# Editing an antibody Fv against an SH3 domain-containing protein

The target was an SH3 domain-containing protein from Micrococcales, possibly a single domain of it.

Target sequence: MAIEQVPLREQAHSLGPAQYGTPVHQAAEPLPVSAWIHTRTGHHHVVGVAVAWTSKAARIRYTDDHGREGYAWVWANAVTRR

Starting Fv, numbered sequentially along each chain: VH: QVQLVQSGAEVKKPGSSVKVSCKASGGTLSDHYVSWVRQAPGQGLEWMGWIIPAFGTPNYAQKFQGRVIITADESSNTAYMELNSLKSEDTAVYYCAKEEYHLEVSSGSLPQELKVIWGQGTMVTVSS VL: DIVLTQTPLSLPVSLGDQASISCRSSQSLELNGGETQLHWYLQKPGQSPKLLIYKVSNRASGVPDRFSGSGSGTDFTLKISRVEAEDLGVYFCSQRLSPSQVTFGAGTKLELK

Folding the sequences together gives this model.
Amino acid sequence: MAIEQVPLREQAHSLGPAQYGTPVHQAAEPLPVSAWIHTRTGHHHVVGVAVAWTSKAARIRYTDDHGREGYAWVWANAVTRR
Amino acid sequence: QVQLVQSGAEVKKPGSSVKVSCKASGGTLSDHYVSWVRQAPGQGLEWMGWIIPAFGTPNYAQKFQGRVIITADESSNTAYMELNSLKSEDTAVYYCAKEEYHLEVSSGSLPQELKVIWGQGTMVTVSS
Amino acid sequence: DIVLTQTPLSLPVSLGDQASISCRSSQSLELNGGETQLHWYLQKPGQSPKLLIYKVSNRASGVPDRFSGSGSGTDFTLKISRVEAEDLGVYFCSQRLSPSQVTFGAGTKLELK
């Protein structure tokens, strides 16, 4: 019986400050969301929380398919509230 | 008040290309989604792709991948859609639309209001 | 691609009637329990489309409360409680399950009998 090796973490593309803009609002409590993130292998839909946002983007803390935490700033149209 | 003004109607031959412009006034396109949508005569709407001008990387519908080029020029506050290898089936009104998504938080609420402003449309006729 | 099927394609009405337009998706528009990106537009003759309802049930700014939206999963409905002359035109539903996959229904023409 072979145990499948856990893949290396794929880095999500994250917006920089010039893109996500100001003002940045920190969540008093993380808000449940789902979001599309973009990695080298394409678009992935992840479950997580919004921890900060602006008028056009949100910072998402998500869990990948292997239970590992990731963070990314993503555009607002990629985020939906759960 | 934001307005989107598109370039004028065009008549094209099959195999040629068309480039439609979309200029904003009364507001900026730079930090907003600019989508391109077409409507063939008597038919529904078909999404072609989007760009955020400040980000610069477009996203295309799979149907148009390889034929469409969506660009923007921040200095002129103008977005562009170029469609290559035109066919008679590409005869349509082409629209640009500015889409704003607002994430606003108050005490555990995350409302996501959508606002959409459309250009007047550009008729492109491809005749054989 | 996700197909949105609108019914009816033509809806003749008298002013003051209640109108109901259906949009059915070829697959569920719910993803990880999040809010559903199903929107409604009105296109009056000779005009560009205009957003009426976003995320199933939220009225866009300036849209009268006689317009309401509802639904979930694959089945969605736009209702007009009392049709007025300014409501005539073609109604489209649209979906954005992901920001790179947007489709529209074929439209429902609301017209006078």

Every structure and outcome here reflects a computed view of the interface, not a laboratory measurement.

## The light-chain loops and heavy CDR3

Design 1 made the edit light E35N in the starting Fv, which served as the parent. Light Glu35 lay against target Arg81, and their backbones shared a hydrogen bond. Predicted affinity for the target worsened, and the edit was dropped. No reliable bound structure emerged, so new contacts could not be read, but removing a negative charge beside an arginine was a plausible cause.

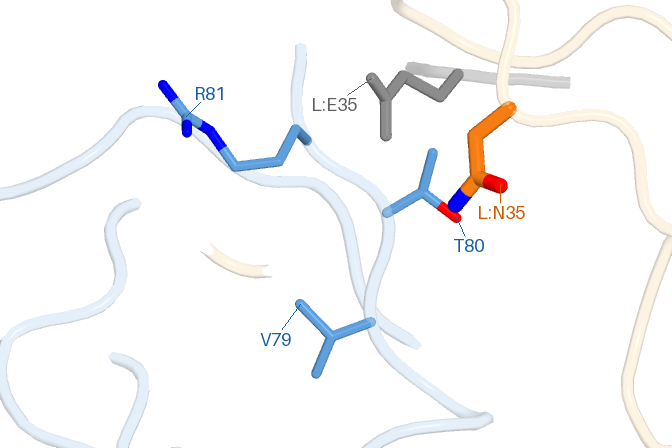
Light E35N is shown near target Val79, Thr80 and Arg81, with the old side chain gray, the new one orange and the target residues blue. Dashes in these pictures mark polar contacts in a single prediction; the description keeps to bonds found in a majority of the models.

Design 2 combined heavy L103V/light P99E. Heavy Leu103 touched target Trp53 and Ala76, while light Pro99 rested on target Trp36 and Ala78. As a result of the pair, computed affinity decreased, and the parent was kept. The binding geometry became uncertain. Valine may have been too short, or glutamate too polar for its neighbors, but the two effects could not be separated.

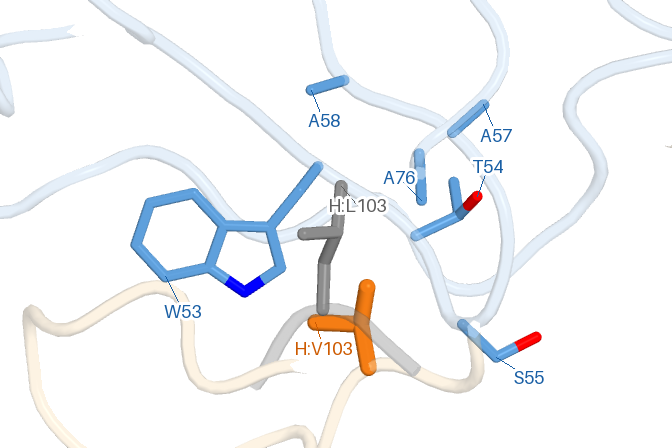
Heavy L103V is shown among target residues including Trp53, Ala57 and Ala76.

Design 3 introduced heavy G108W at a CDR3 glycine that had no consistent contact with the target. Modelled binding with the tryptophan worsened, so glycine stayed. The Fv could not be placed with confidence. Lost contacts did not explain this, although the loop may have needed glycine's flexibility or small size.

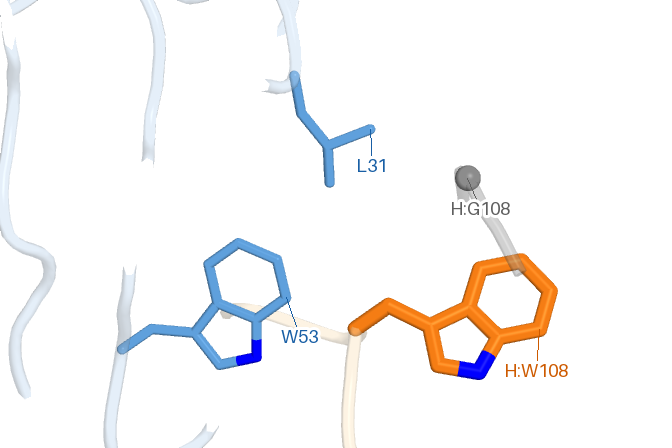
Heavy G108W is laid onto the parent's pose near target Leu31 and Trp53.

Design 4 carried light L31M/G33N in CDR1. Light Leu31 sat against target Trp36 and His45, and light Gly33 only grazed target Arg82. Relative to the parent, the pair was predicted to be detrimental and was discarded. Its contacts could not be assigned. Methionine may have fitted the two rings less neatly, or asparagine may have restricted the loop.

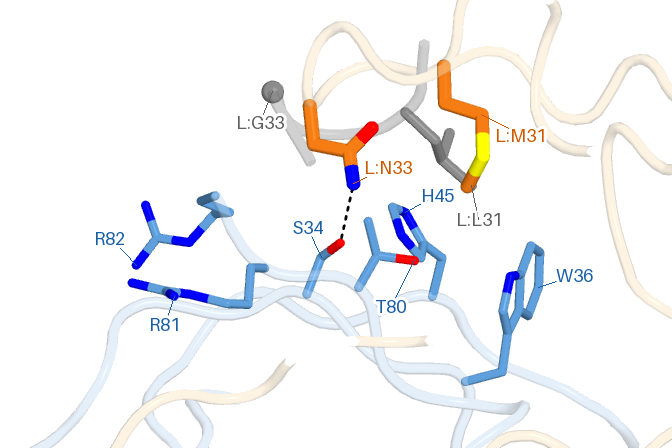
Light L31M/G33N is shown with target residues including Trp36, His45 and Arg82.

## Around target Lys56, Arg81 and Trp36

Design 5 replaced two acidic residues through heavy D31Q/light E35L. Heavy Asp31 formed a salt bridge with target Lys56, and light Glu35 lay along target Arg81. Here the edits lowered predicted binding, and neither was kept. The model gave no dependable complex. Both neutral replacements of light Glu35 had now appeared in poorer designs, consistent with a preference for an acid, though losing heavy Asp31 could also have explained this result.

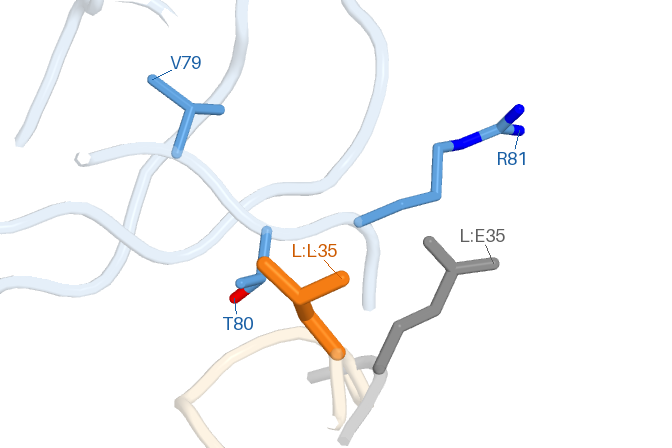
Light E35L is laid onto the parent's pose beside target Val79, Thr80 and Arg81.

Design 6 paired heavy D31G/light L97F. The first edit again removed the partner of target Lys56, and the second changed a CDR3 residue whose backbone hydrogen-bonded to target Trp36. Expected affinity worsened, leaving the parent in place. The bound arrangement was unresolved. Loss of the salt bridge was a possible cause shared with design 5, but the bulkier phenylalanine might also have disturbed its loop.

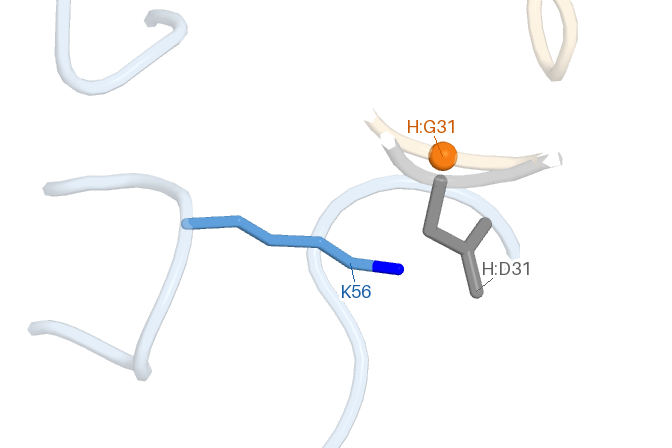
Heavy D31G is laid onto the parent's pose next to target Lys56.

## Target Trp53 and the Trp75 to Asn77 segment

Design 7 made heavy Y101Q, replacing a CDR3 ring that lay over target Ala76 and Asn77. As a result, predicted affinity decreased, and tyrosine was retained. No trustworthy pose was found. Glutamine could offer hydrogen bonds, but it probably could not replace the ring's broad, rigid surface.

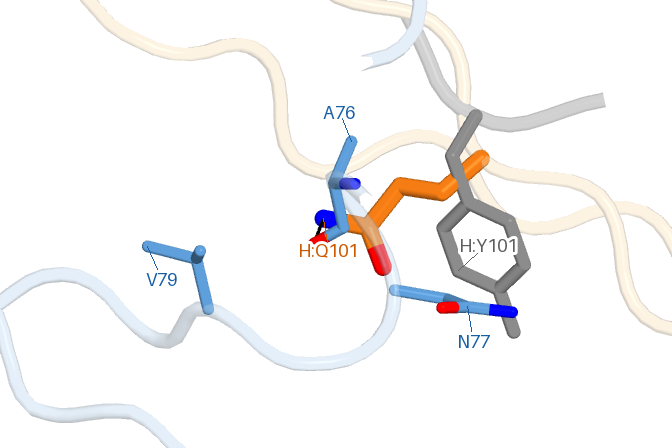
Heavy Y101Q is shown with target Ala76, Asn77 and Val79.

Design 8 introduced heavy I52L in CDR2, where isoleucine leaned on target Trp75. Computed binding with leucine worsened, and the edit was set aside. The new contacts were uncertain. Because the two side chains are isomers, the result suggested that the position of the branch mattered, beyond hydrophobicity alone.

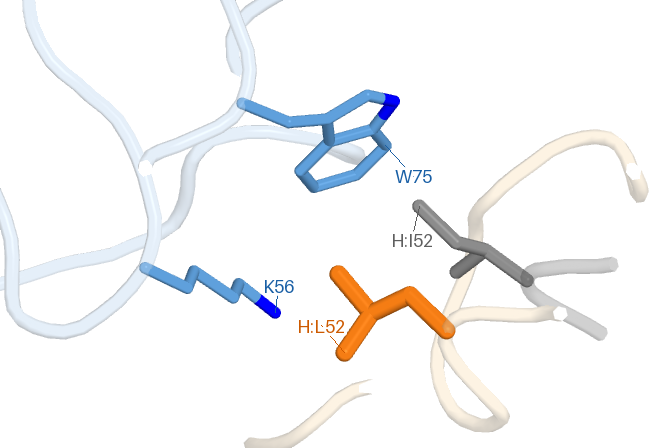
Heavy I52L is shown near target Lys56 and Trp75.

Design 9 carried heavy E104L, at a glutamate that only brushed target Trp53. The edit was predicted to be detrimental relative to the parent and was not adopted. The model settled on no clear complex, and so faint an original contact offered little explanation.

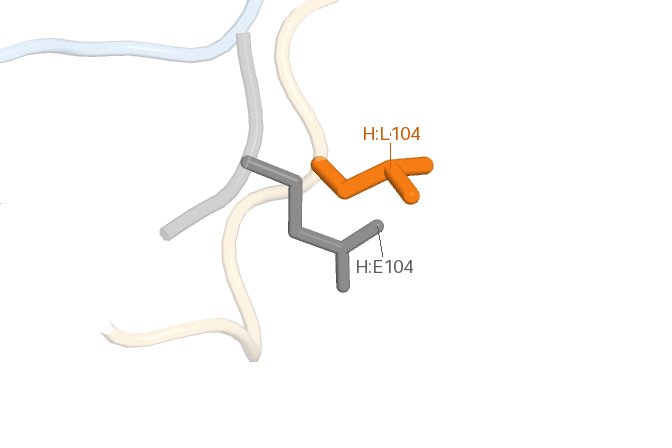
Heavy E104L is shown with no target residue close enough to be drawn.

Design 10 made heavy V105P, at a valine nestled against target Leu31 and Trp53. Here proline lowered modelled binding, and valine stayed. The Fv's placement became doubtful. Proline restricts the backbone and lacks an amide hydrogen, so it may have bent CDR3 away from this hydrophobic patch.

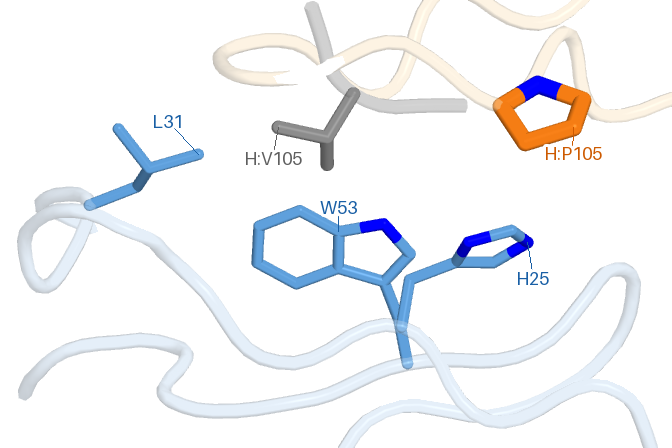
Heavy V105P is laid onto the parent's pose near target His25, Leu31 and Trp53.

## The loops facing target His45 and Arg81

Design 11 combined heavy S109R/light N32G. Heavy Ser109 made marginal contact with target Arg81, while light Asn32 hydrogen-bonded to target His45 and touched both it and Val47. Predicted affinity worsened, and both edits were dropped. No pose was firm enough to inspect. Repulsion between the arginines and loss of the asparagine's contacts were both reasonable explanations.

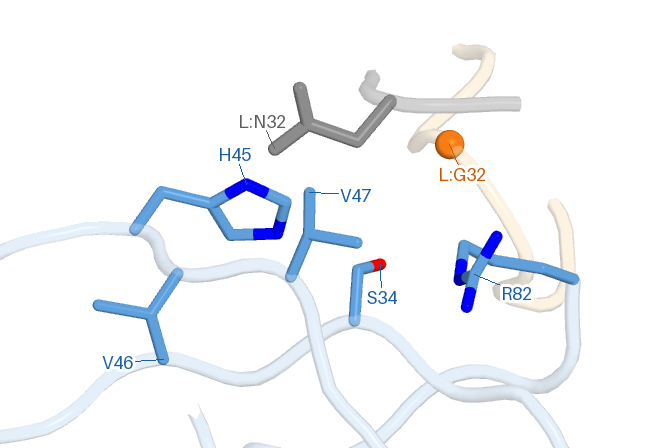
Light N32G is laid onto the parent's pose among target residues including His45 and Val47.

Design 12 introduced heavy P111D, at a CDR3 proline with no stable target contact. As a result, predicted affinity increased greatly, and this design became the parent. Heavy Asp111 formed a salt bridge with target Arg81, while heavy Leu110 left that arginine for target Val33. The gain probably came from giving the arginine a charged partner and the leucine a nonpolar one, perhaps helped by a freer backbone.

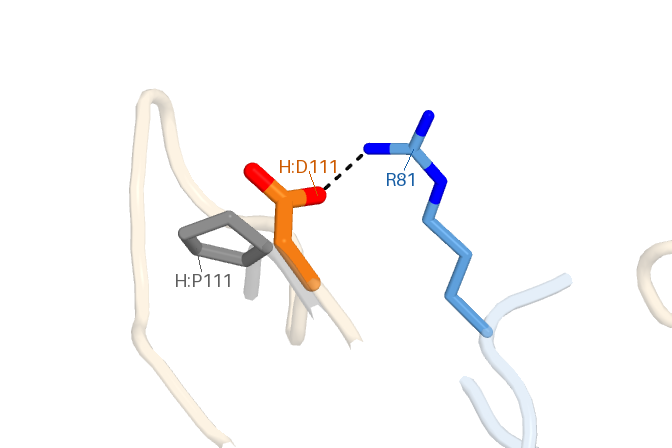
Heavy P111D is shown beside target Arg81.

## The heavy-chain loops around target Trp75, Ala76 and Asn77

Design 13 carried heavy F55D/T57F in CDR2. In the parent, heavy Phe55 touched target Ala18, Gln19 and Trp75, whereas heavy Thr57 had no lasting contact. Computed binding with the pair improved, and both edits were carried forward. Heavy Asp55 hydrogen-bonded to target Gln19 and Trp75 and still lay against the tryptophan, while heavy Phe57 found no steady partner. Elsewhere, heavy Asp31 gained packing against target Lys56, and light Pro99 against target His43. The hydrogen bonds offered a likely explanation, but neither edit was tested alone.

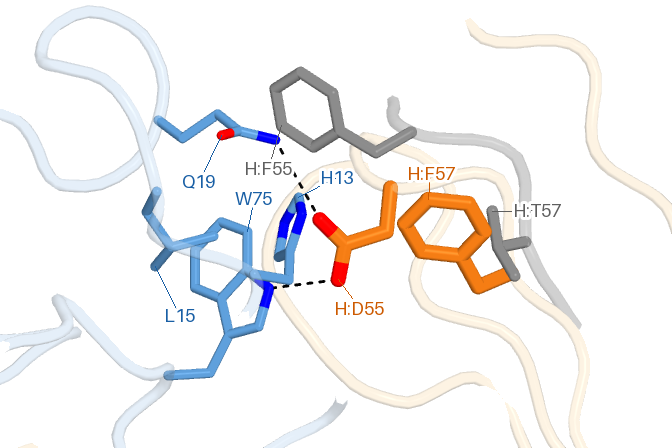
Heavy F55D/T57F is shown with the old binder laid onto the new pose, near target His13, Leu15, Gln19 and Trp75.

Design 14 made heavy Y33Q in CDR1, where the parent's tyrosine both touched and hydrogen-bonded to target Asn77. The edit was predicted to be beneficial, and the design became the new parent. Heavy Gln33 kept the hydrogen bond without the packing. Heavy Phe57 now reached target His38, and light Glu35 gained packing and a backbone hydrogen bond with target Thr80. The slimmer side chain may have let the Fv settle more closely elsewhere.

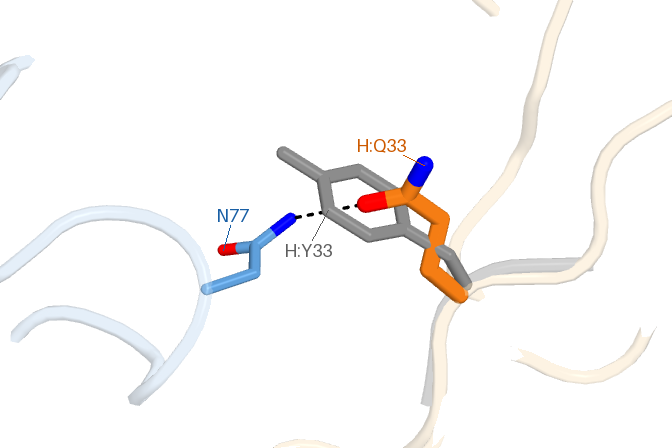
Heavy Y33Q is shown next to target Asn77.

Design 15 introduced heavy L103F. In this parent, heavy Leu103 sat among target Ala57, Ala58, Ala76 and Val79, with a hydrogen bond between its backbone and that of target Ser55. Here the edit lowered predicted binding, and leucine was kept. Phenylalanine preserved those contacts and added packing against target Trp53, Ser55 and Lys56. However, heavy Val105 lost target Leu31 and Trp53, and heavy Leu110 exchanged target Leu31 for Arg81. The larger ring apparently gained its contacts at the expense of its neighbors.

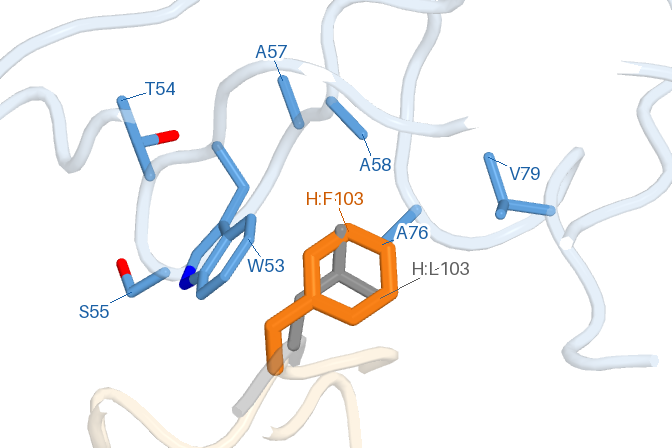
Heavy L103F is shown among target residues including Trp53, Ser55, Ala76 and Val79.

## The whole interface

The best design overall was design 14, which carried heavy Y33Q/F55D/T57F/P111D and an unchanged light chain. Its interface was modelled with confidence, and its predicted binding was far better than that of the starting Fv.

Final sequence: VH: QVQLVQSGAEVKKPGSSVKVSCKASGGTLSDHQVSWVRQAPGQGLEWMGWIIPADGFPNYAQKFQGRVIITADESSNTAYMELNSLKSEDTAVYYCAKEEYHLEVSSGSLDQELKVIWGQGTMVTVSS VL: DIVLTQTPLSLPVSLGDQASISCRSSQSLELNGGETQLHWYLQKPGQSPKLLIYKVSNRASGVPDRFSGSGSGTDFTLKISRVEAEDLGVYFCSQRLSPSQVTFGAGTKLELK

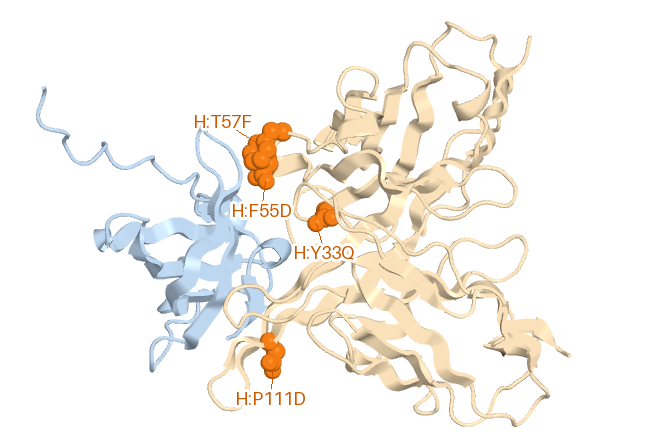
The final complex is shown with the target pale blue, the binder pale orange and the side chains of heavy Y33Q/F55D/T57F/P111D as orange spheres.

The predictions favored acids facing the target's basic residues: heavy Asp111 and light Glu35 at Arg81, and heavy Asp31 at Lys56. Of these, heavy Asp111 had the clearest support, a large gain from a single edit. They also favored moderately sized aliphatic side chains in heavy CDR3, with Leu103 in the target's alanine-rich patch and Val105 and Leu110 over target Leu31 and Trp53.

Around target Trp75 to Asn77, the preferred arrangement combined packing from heavy Ile52 and Tyr101 with hydrogen bonds from heavy Gln33, Asp55 and Gln112. Heavy Phe57, introduced together with Asp55, covered target His38. Light Leu31, Asn32 and Pro99 held the surface formed by target Trp36, His43, His45 and Val47, although each was edited only alongside another position.

The predictions argued against removing the interface acids, placing tryptophan at heavy 108 or proline at heavy 105, and assuming that a similar hydrophobic residue would serve at heavy 52 or 103. Extra contacts at one position were not favored when the rest of the loop lost its own.